Biochemist: The target is pig major seminal plasma glycoprotein PSP-I: LDYHACGGRLTDDYGTIFTYKGPKTECVWTLQVDPKYKLLVSIPTLNLTCGKEYVEILEGAPGSKSLGKFCEGLSILNRGSSGMTVKYKRDSGHPASPYEIIFLRDSQG

The starting antibody Fv is: VH: QITLKESGPTLVKPTQTLTLTCTFSGFSLESILEFISWIRQPPGKALEWLASINFYDLEYYNPSLKSRLTVTKDTSKNQVVLTMTNMDPVDTATYYCARAYRRRLDYWGQGTLVTVSS VL: DIQMTQSPSSLSTSVGDRVTITCRASQDIDNKVAWYQQKPGKAPKLLIYDADNLESGVASRFSGSGSGTDFTFTISSLQPEDVATYFCQQTKSFSTTFGQGTKLEIK

Structural biologist: All structures and binding changes here are computed, and none is confirmed by measurement.

Biochemist: With sequential numbering, H: and L: for the antibody chains and no prefix for the target, what does H:D57S + H:R102Y do?

Structural biologist: It is predicted to bind more tightly and becomes the parent sequence. In CDR-H3, H:Arg102 pairs with Asp2 and hydrogen-bonds to Tyr14 and Thr16, whereas tyrosine lies against Tyr14 and Leu104. The pose shifts, bringing H:Tyr56 against Ser42 and Ser75. H:57 makes no lasting contact either way, but neither mutation can be credited alone.

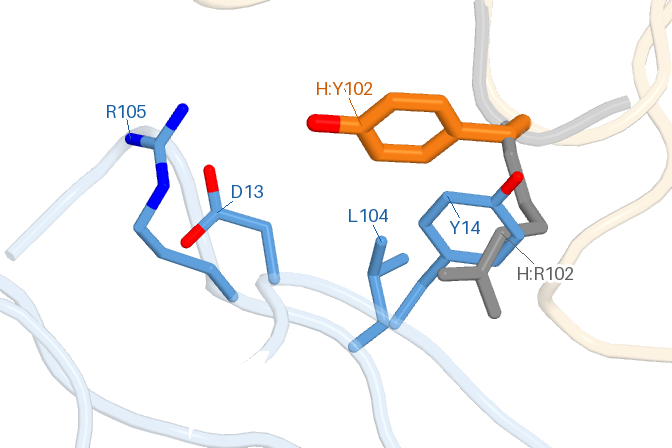
H:R102Y near Tyr14 and Leu104, with the old binder overlaid on the new pose: old side chain gray, new orange, target residues blue. Only one of the repeated predictions is pictured each time, with dashes for its possible hydrogen bonds; only those that persist from model to model count as bonds in the text.

Biochemist: What about H:Y102R + H:R103M?

Structural biologist: Predicted binding is about the same, so the parent sequence stays. H:Arg102 forms salt bridges with Asp2 and Glu100, and H:Met103 meets Tyr14, replacing an arginine close to the like-charged Arg105. However, the pose moves and H:Tyr56 loses contacts, which may offset those gains.

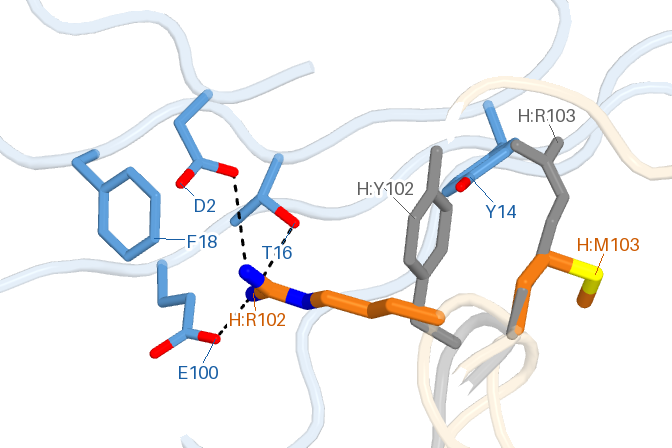
H:Y102R + H:R103M near Asp2, Tyr14 and Glu100, with the binders overlaid.

Biochemist: How does H:L58V + L:K32R fare?

Structural biologist: The calculation strongly disfavors it. In the parent sequence, H:Leu58 in CDR-H2 only grazes Leu40, while L:Lys32 in CDR-L1 pairs with Asp12 and touches Tyr14. The variant cannot be placed reliably, so contacts cannot explain the loss.

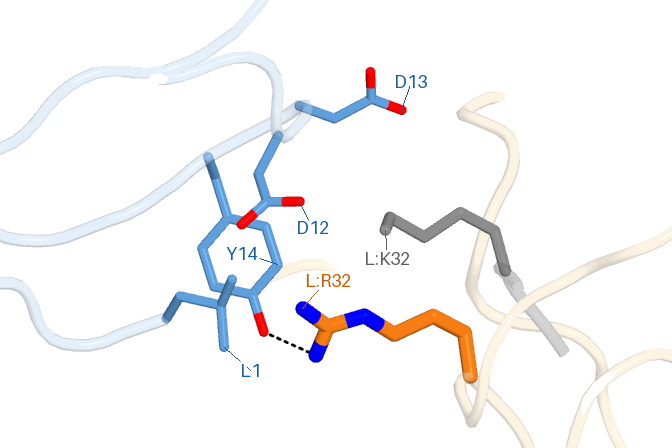
L:K32R, shown with Leu1, Asp12, Asp13 and Tyr14.

Biochemist: And H:Y56W?

Structural biologist: The modelled interface deteriorates sharply. This CDR-H2 tyrosine hydrogen-bonds to Ser42 and the Ile76 backbone while resting against Ser75 and Leu77. Tryptophan keeps only Leu77, and the pose shifts. Its larger ring, lacking the hydroxyl, probably fits this site poorly.

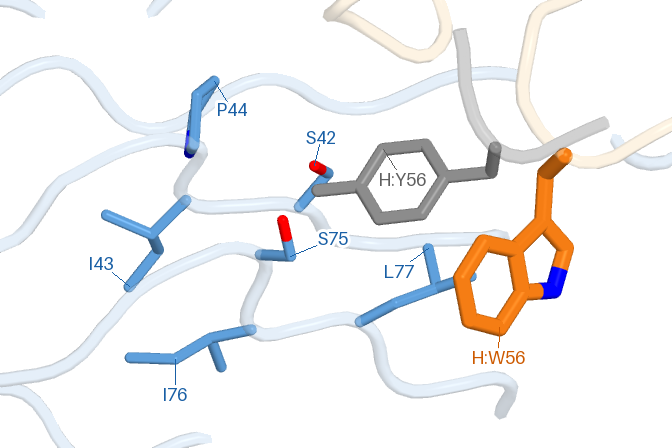
H:Y56W near Ser42, Ser75, Ile76 and Leu77.

Biochemist: What happens with H:Y56N?

Structural biologist: It is predicted to bind more weakly. Asparagine also keeps only Leu77. It is probably too short to reach tyrosine's hydrogen-bond partners and too polar to suit leucine.

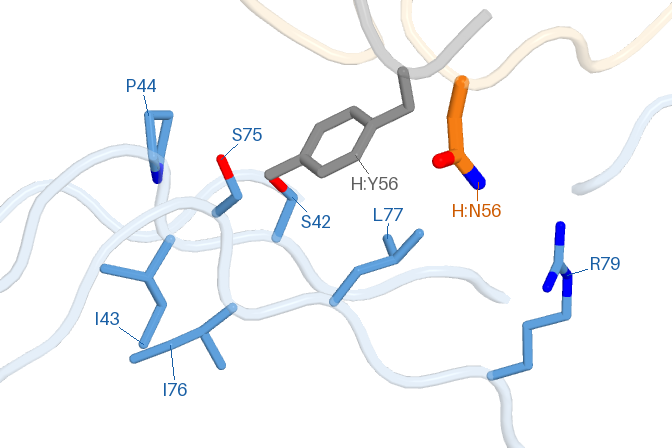
H:Y56N near Ser42, Ile76 and Leu77.

Biochemist: What does L:K32R + L:F94V give?

Structural biologist: The pair is predicted to be damaging and is dropped. L:Arg32 keeps the Asp12 salt bridge and trades Tyr14 for Leu1. In CDR-L3, L:Phe94 touches Ser107, whereas valine meets Asp13 and Arg105. The shifted pose separates H:Ile32 from Leu40 and H:Tyr56 from both serines, which may contribute.

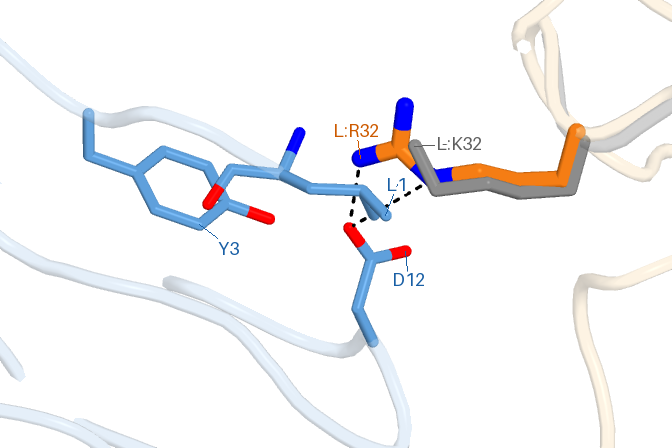
L:K32R near Leu1, Tyr3 and Asp12, with the binders overlaid.

Biochemist: And H:R103M + L:F94V?

Structural biologist: This step is favored by the calculation, and both mutations carry forward. Methionine removes the positive charge near Arg105 and settles against Tyr14, while L:Val94 contacts Asp13 and hydrogen-bonds to it through its own backbone. The pose shifts: H:Phe35 reaches Leu104, and H:Tyr56 retains only Leu77. Relief of repulsion is a plausible reason, though it is not isolated.

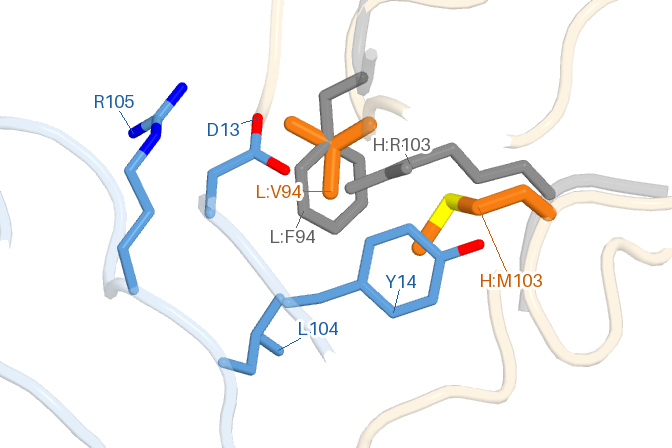
H:R103M + L:F94V near Asp13, Tyr14 and Arg105, with the binders overlaid.

Biochemist: What about L:K32R alone?

Structural biologist: The modelled interface improves slightly, giving a new parent sequence. Both side chains touch Leu1 and pair with Asp2. The gain may be indirect, since H:Tyr102 exchanges a hydrogen bond to Glu100 for contacts with Tyr14 and Thr16.

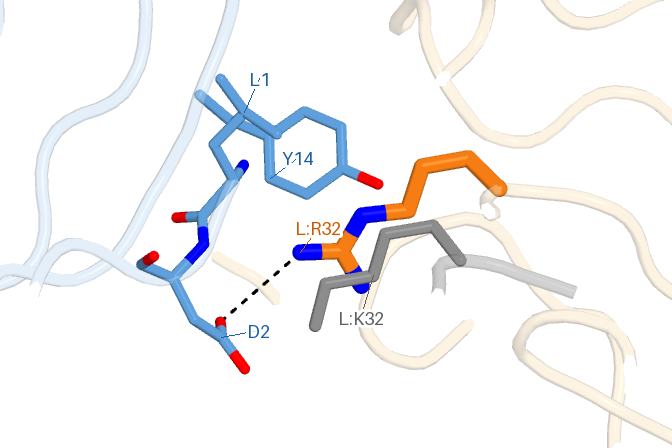
L:K32R near Leu1, Asp2 and Tyr14.

Biochemist: How does H:L58V + L:R32Y compare?

Structural biologist: It is predicted to bind far more weakly. Beforehand, H:Leu58 touches Leu40 and Asp106, and L:Arg32 pairs with Asp2. Tyrosine cannot make that salt bridge, but without a trustworthy pose for the variant, this explanation is tentative.

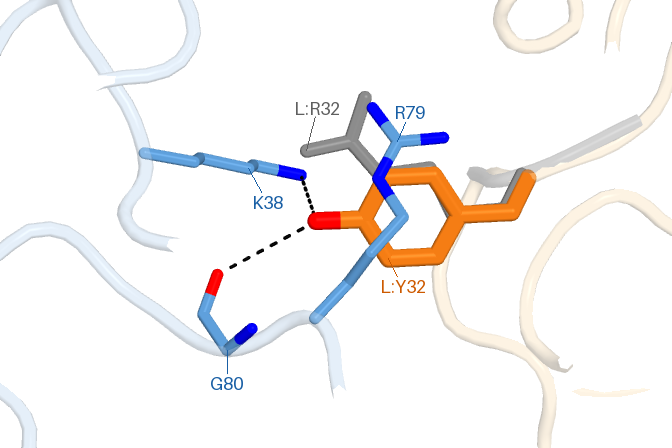
L:R32Y, shown with Lys38, Arg79 and Gly80, with the binders overlaid.

Biochemist: What about H:I32F + H:L58Y + L:D30I + L:S93H?

Structural biologist: The combination is predicted to be very damaging. In CDR-H1, H:Phe32 covers much the same hydrophobic patch as isoleucine, trading Phe103 for Leu77, and H:Tyr58 trades Asp106 for Ser107. L:Ile30 loses Leu1, and L:His93 touches Asp13 without serine's hydrogen bond. Light-chain salt bridges to Asp2 and Asp12 also disappear. Added bulk may disturb these polar contacts, but no single mutation can be blamed.

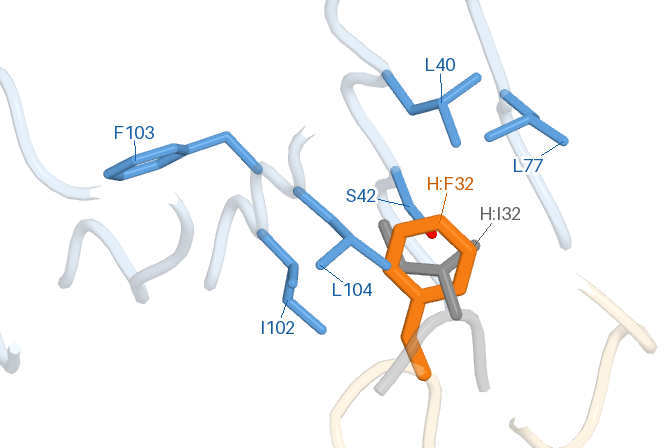
H:I32F near Leu40, Leu77, Ile102 and Leu104.

Biochemist: And H:Y56I?

Structural biologist: It is predicted to be advantageous and joins the parent sequence. Both residues contact only Leu77, so the contacts alone do not explain it. Tyrosine has already lost its hydrogen bonds in this pose, and a compact aliphatic side chain may suit leucine better.

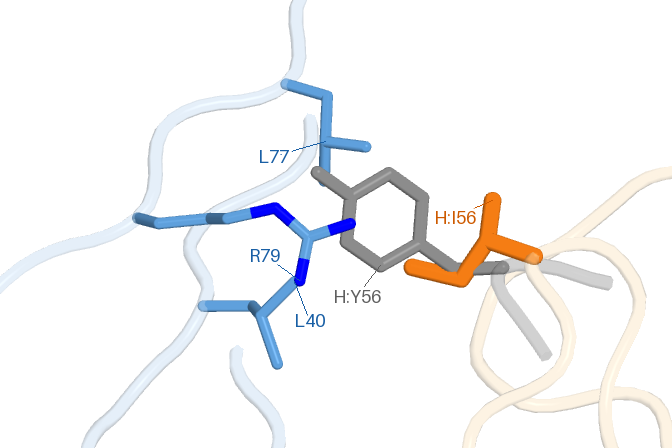
H:Y56I near Leu40, Leu77 and Arg79.

Biochemist: What does H:L58V do by itself?

Structural biologist: It is predicted to be tolerated, with no real gain, and is not kept. Valine touches Ser107 instead of Leu40 and Asp106, and L:Arg32 loses its salt bridge. This suggests that the earlier large losses involve the accompanying mutations or the sequence background.

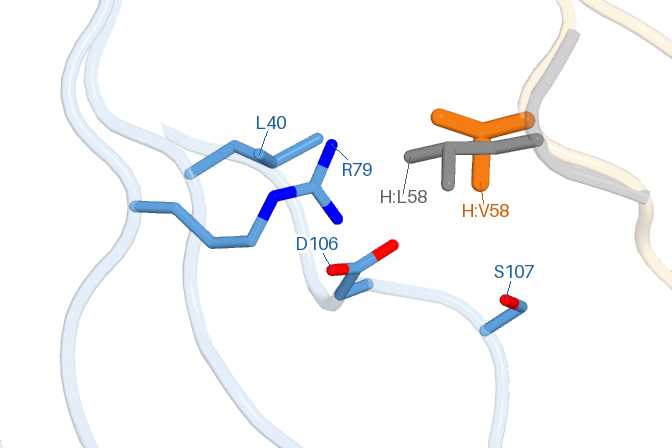
H:L58V near Leu40, Asp106 and Ser107.

Biochemist: And H:L58V + H:E59K + H:Y60H + H:Y102R?

Structural biologist: This variant is predicted to bind more tightly, and all four carry forward. H:Val58 trades Leu40 for Leu104, and H:Lys59 keeps its backbone hydrogen bond to Ser107. H:His60 retains Leu104 and the bond to the Arg105 backbone, but releases Asp106 and Ser107. H:Arg102 preserves the hydrogen bonds to Tyr14 and Thr16 and adds a salt bridge to Asp2. That pairing may help, although its share cannot be separated.

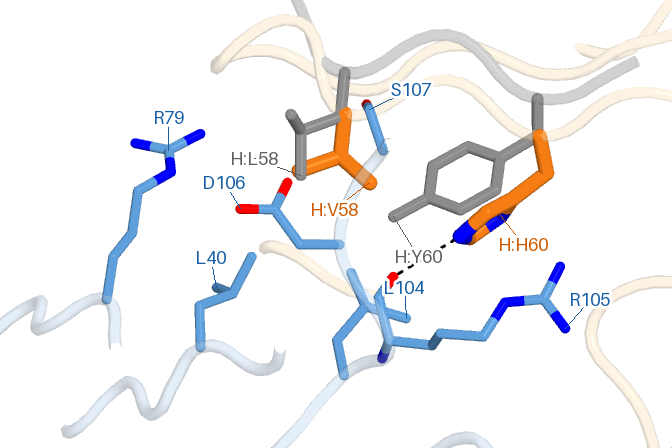
H:L58V + H:Y60H near Leu104, Arg105, Asp106 and Ser107.

Biochemist: How about H:M103L?

Structural biologist: The calculation shows little difference, so methionine stays. Both rest against Tyr14, suggesting that either nonpolar side chain suits the ring.

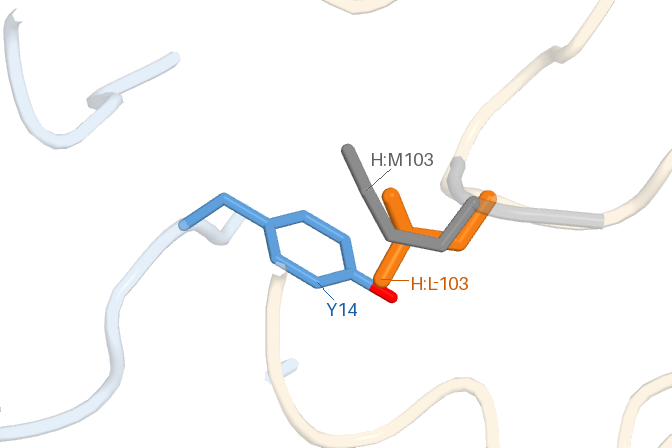
H:M103L beside Tyr14.

Biochemist: What comes of H:V58N + L:D30L?

Structural biologist: The modelled interface deteriorates. H:Asn58 adds hydrogen bonds to Asp106 and the Arg105 backbone, and L:Leu30 keeps Leu1 while removing a negative charge near Asp12. Those look helpful, but H:Ile32 loses Leu40 and H:His60 loses Leu104. Lost packing and the cost of stripping water from asparagine may outweigh them.

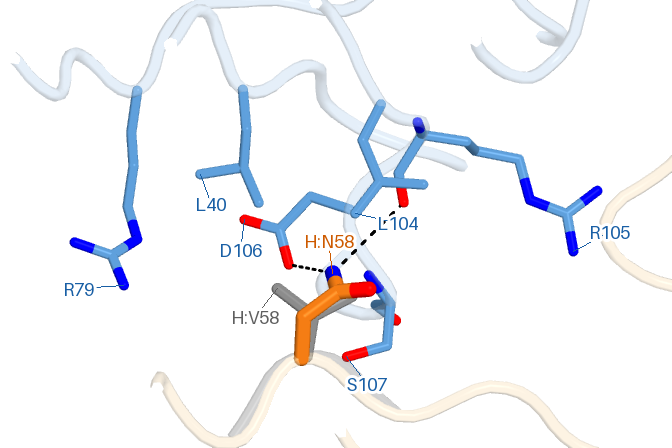
H:V58N near Leu40, Leu104, Arg105 and Asp106.

Biochemist: And L:R32K + L:S93K?

Structural biologist: Predicted binding is essentially unchanged, and the parent sequence stands. L:Lys32 keeps Leu1 but loses Asp2, and L:Lys93 merely brushes Asp13, where serine makes a hydrogen bond. L:Asp30 no longer sits close to Asp12, which may compensate.

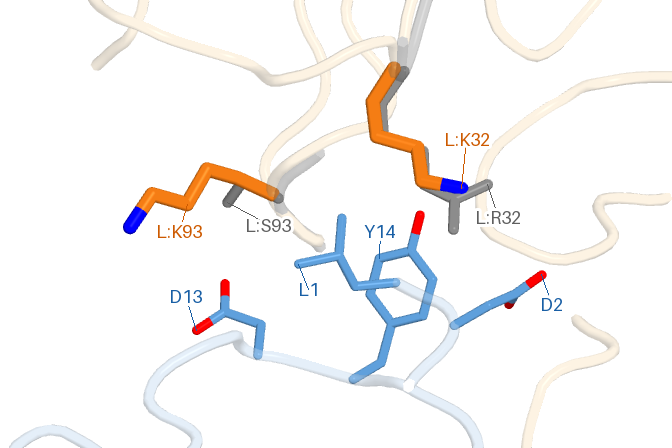
L:R32K + L:S93K near Leu1, Asp2 and Asp13.

Biochemist: Which design ranks highest overall?

Structural biologist: The current parent sequence, which has a confidently modelled interface and is predicted to bind far more tightly than the start: VH: QITLKESGPTLVKPTQTLTLTCTFSGFSLESILEFISWIRQPPGKALEWLASINFISVKHYNPSLKSRLTVTKDTSKNQVVLTMTNMDPVDTATYYCARAYRMRLDYWGQGTLVTVSS VL: DIQMTQSPSSLSTSVGDRVTITCRASQDIDNRVAWYQQKPGKAPKLLIYDADNLESGVASRFSGSGSGTDFTFTISSLQPEDVATYFCQQTKSVSTTFGQGTKLEIK

It carries H:Y56I + H:D57S + H:L58V + H:E59K + H:Y60H + H:R103M + L:K32R + L:F94V.

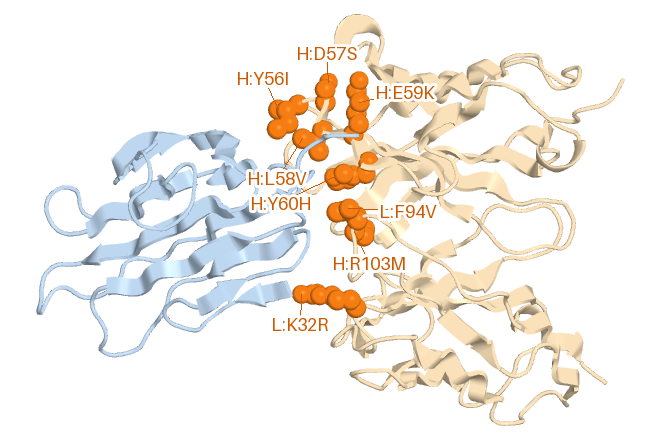
The whole final complex, target pale blue and binder pale orange, with side chains that differ from the start as orange spheres.

Biochemist: What does this target want from a binder?

Structural biologist: The predictions favor nonpolar cover for its strands. H:Ile32, H:Leu33, H:Phe35 and H:Val58 together cover Leu40, Ile102 and Leu104, H:Ile56 meets Leu77, and methionine or leucine at H:103 meets Tyr14.

Around that patch, they favor positive charges facing the acidic residues, with H:Arg102 and L:Arg32 at Asp2 and L:Lys92 at Asp12. Hydrogen bonds complete the rim: L:Thr91 to Tyr14, L:Ser93 and the L:Val94 backbone to Asp13, H:His60 to Arg105, and the H:Lys59 backbone to Ser107.

They disfavor tryptophan or asparagine at H:56, at least in the earlier pose. Evidence from combined mutations also argues, less firmly, against arginine at H:103, tyrosine at L:32, asparagine at H:58, and aromatic bulk at H:32 and H:58.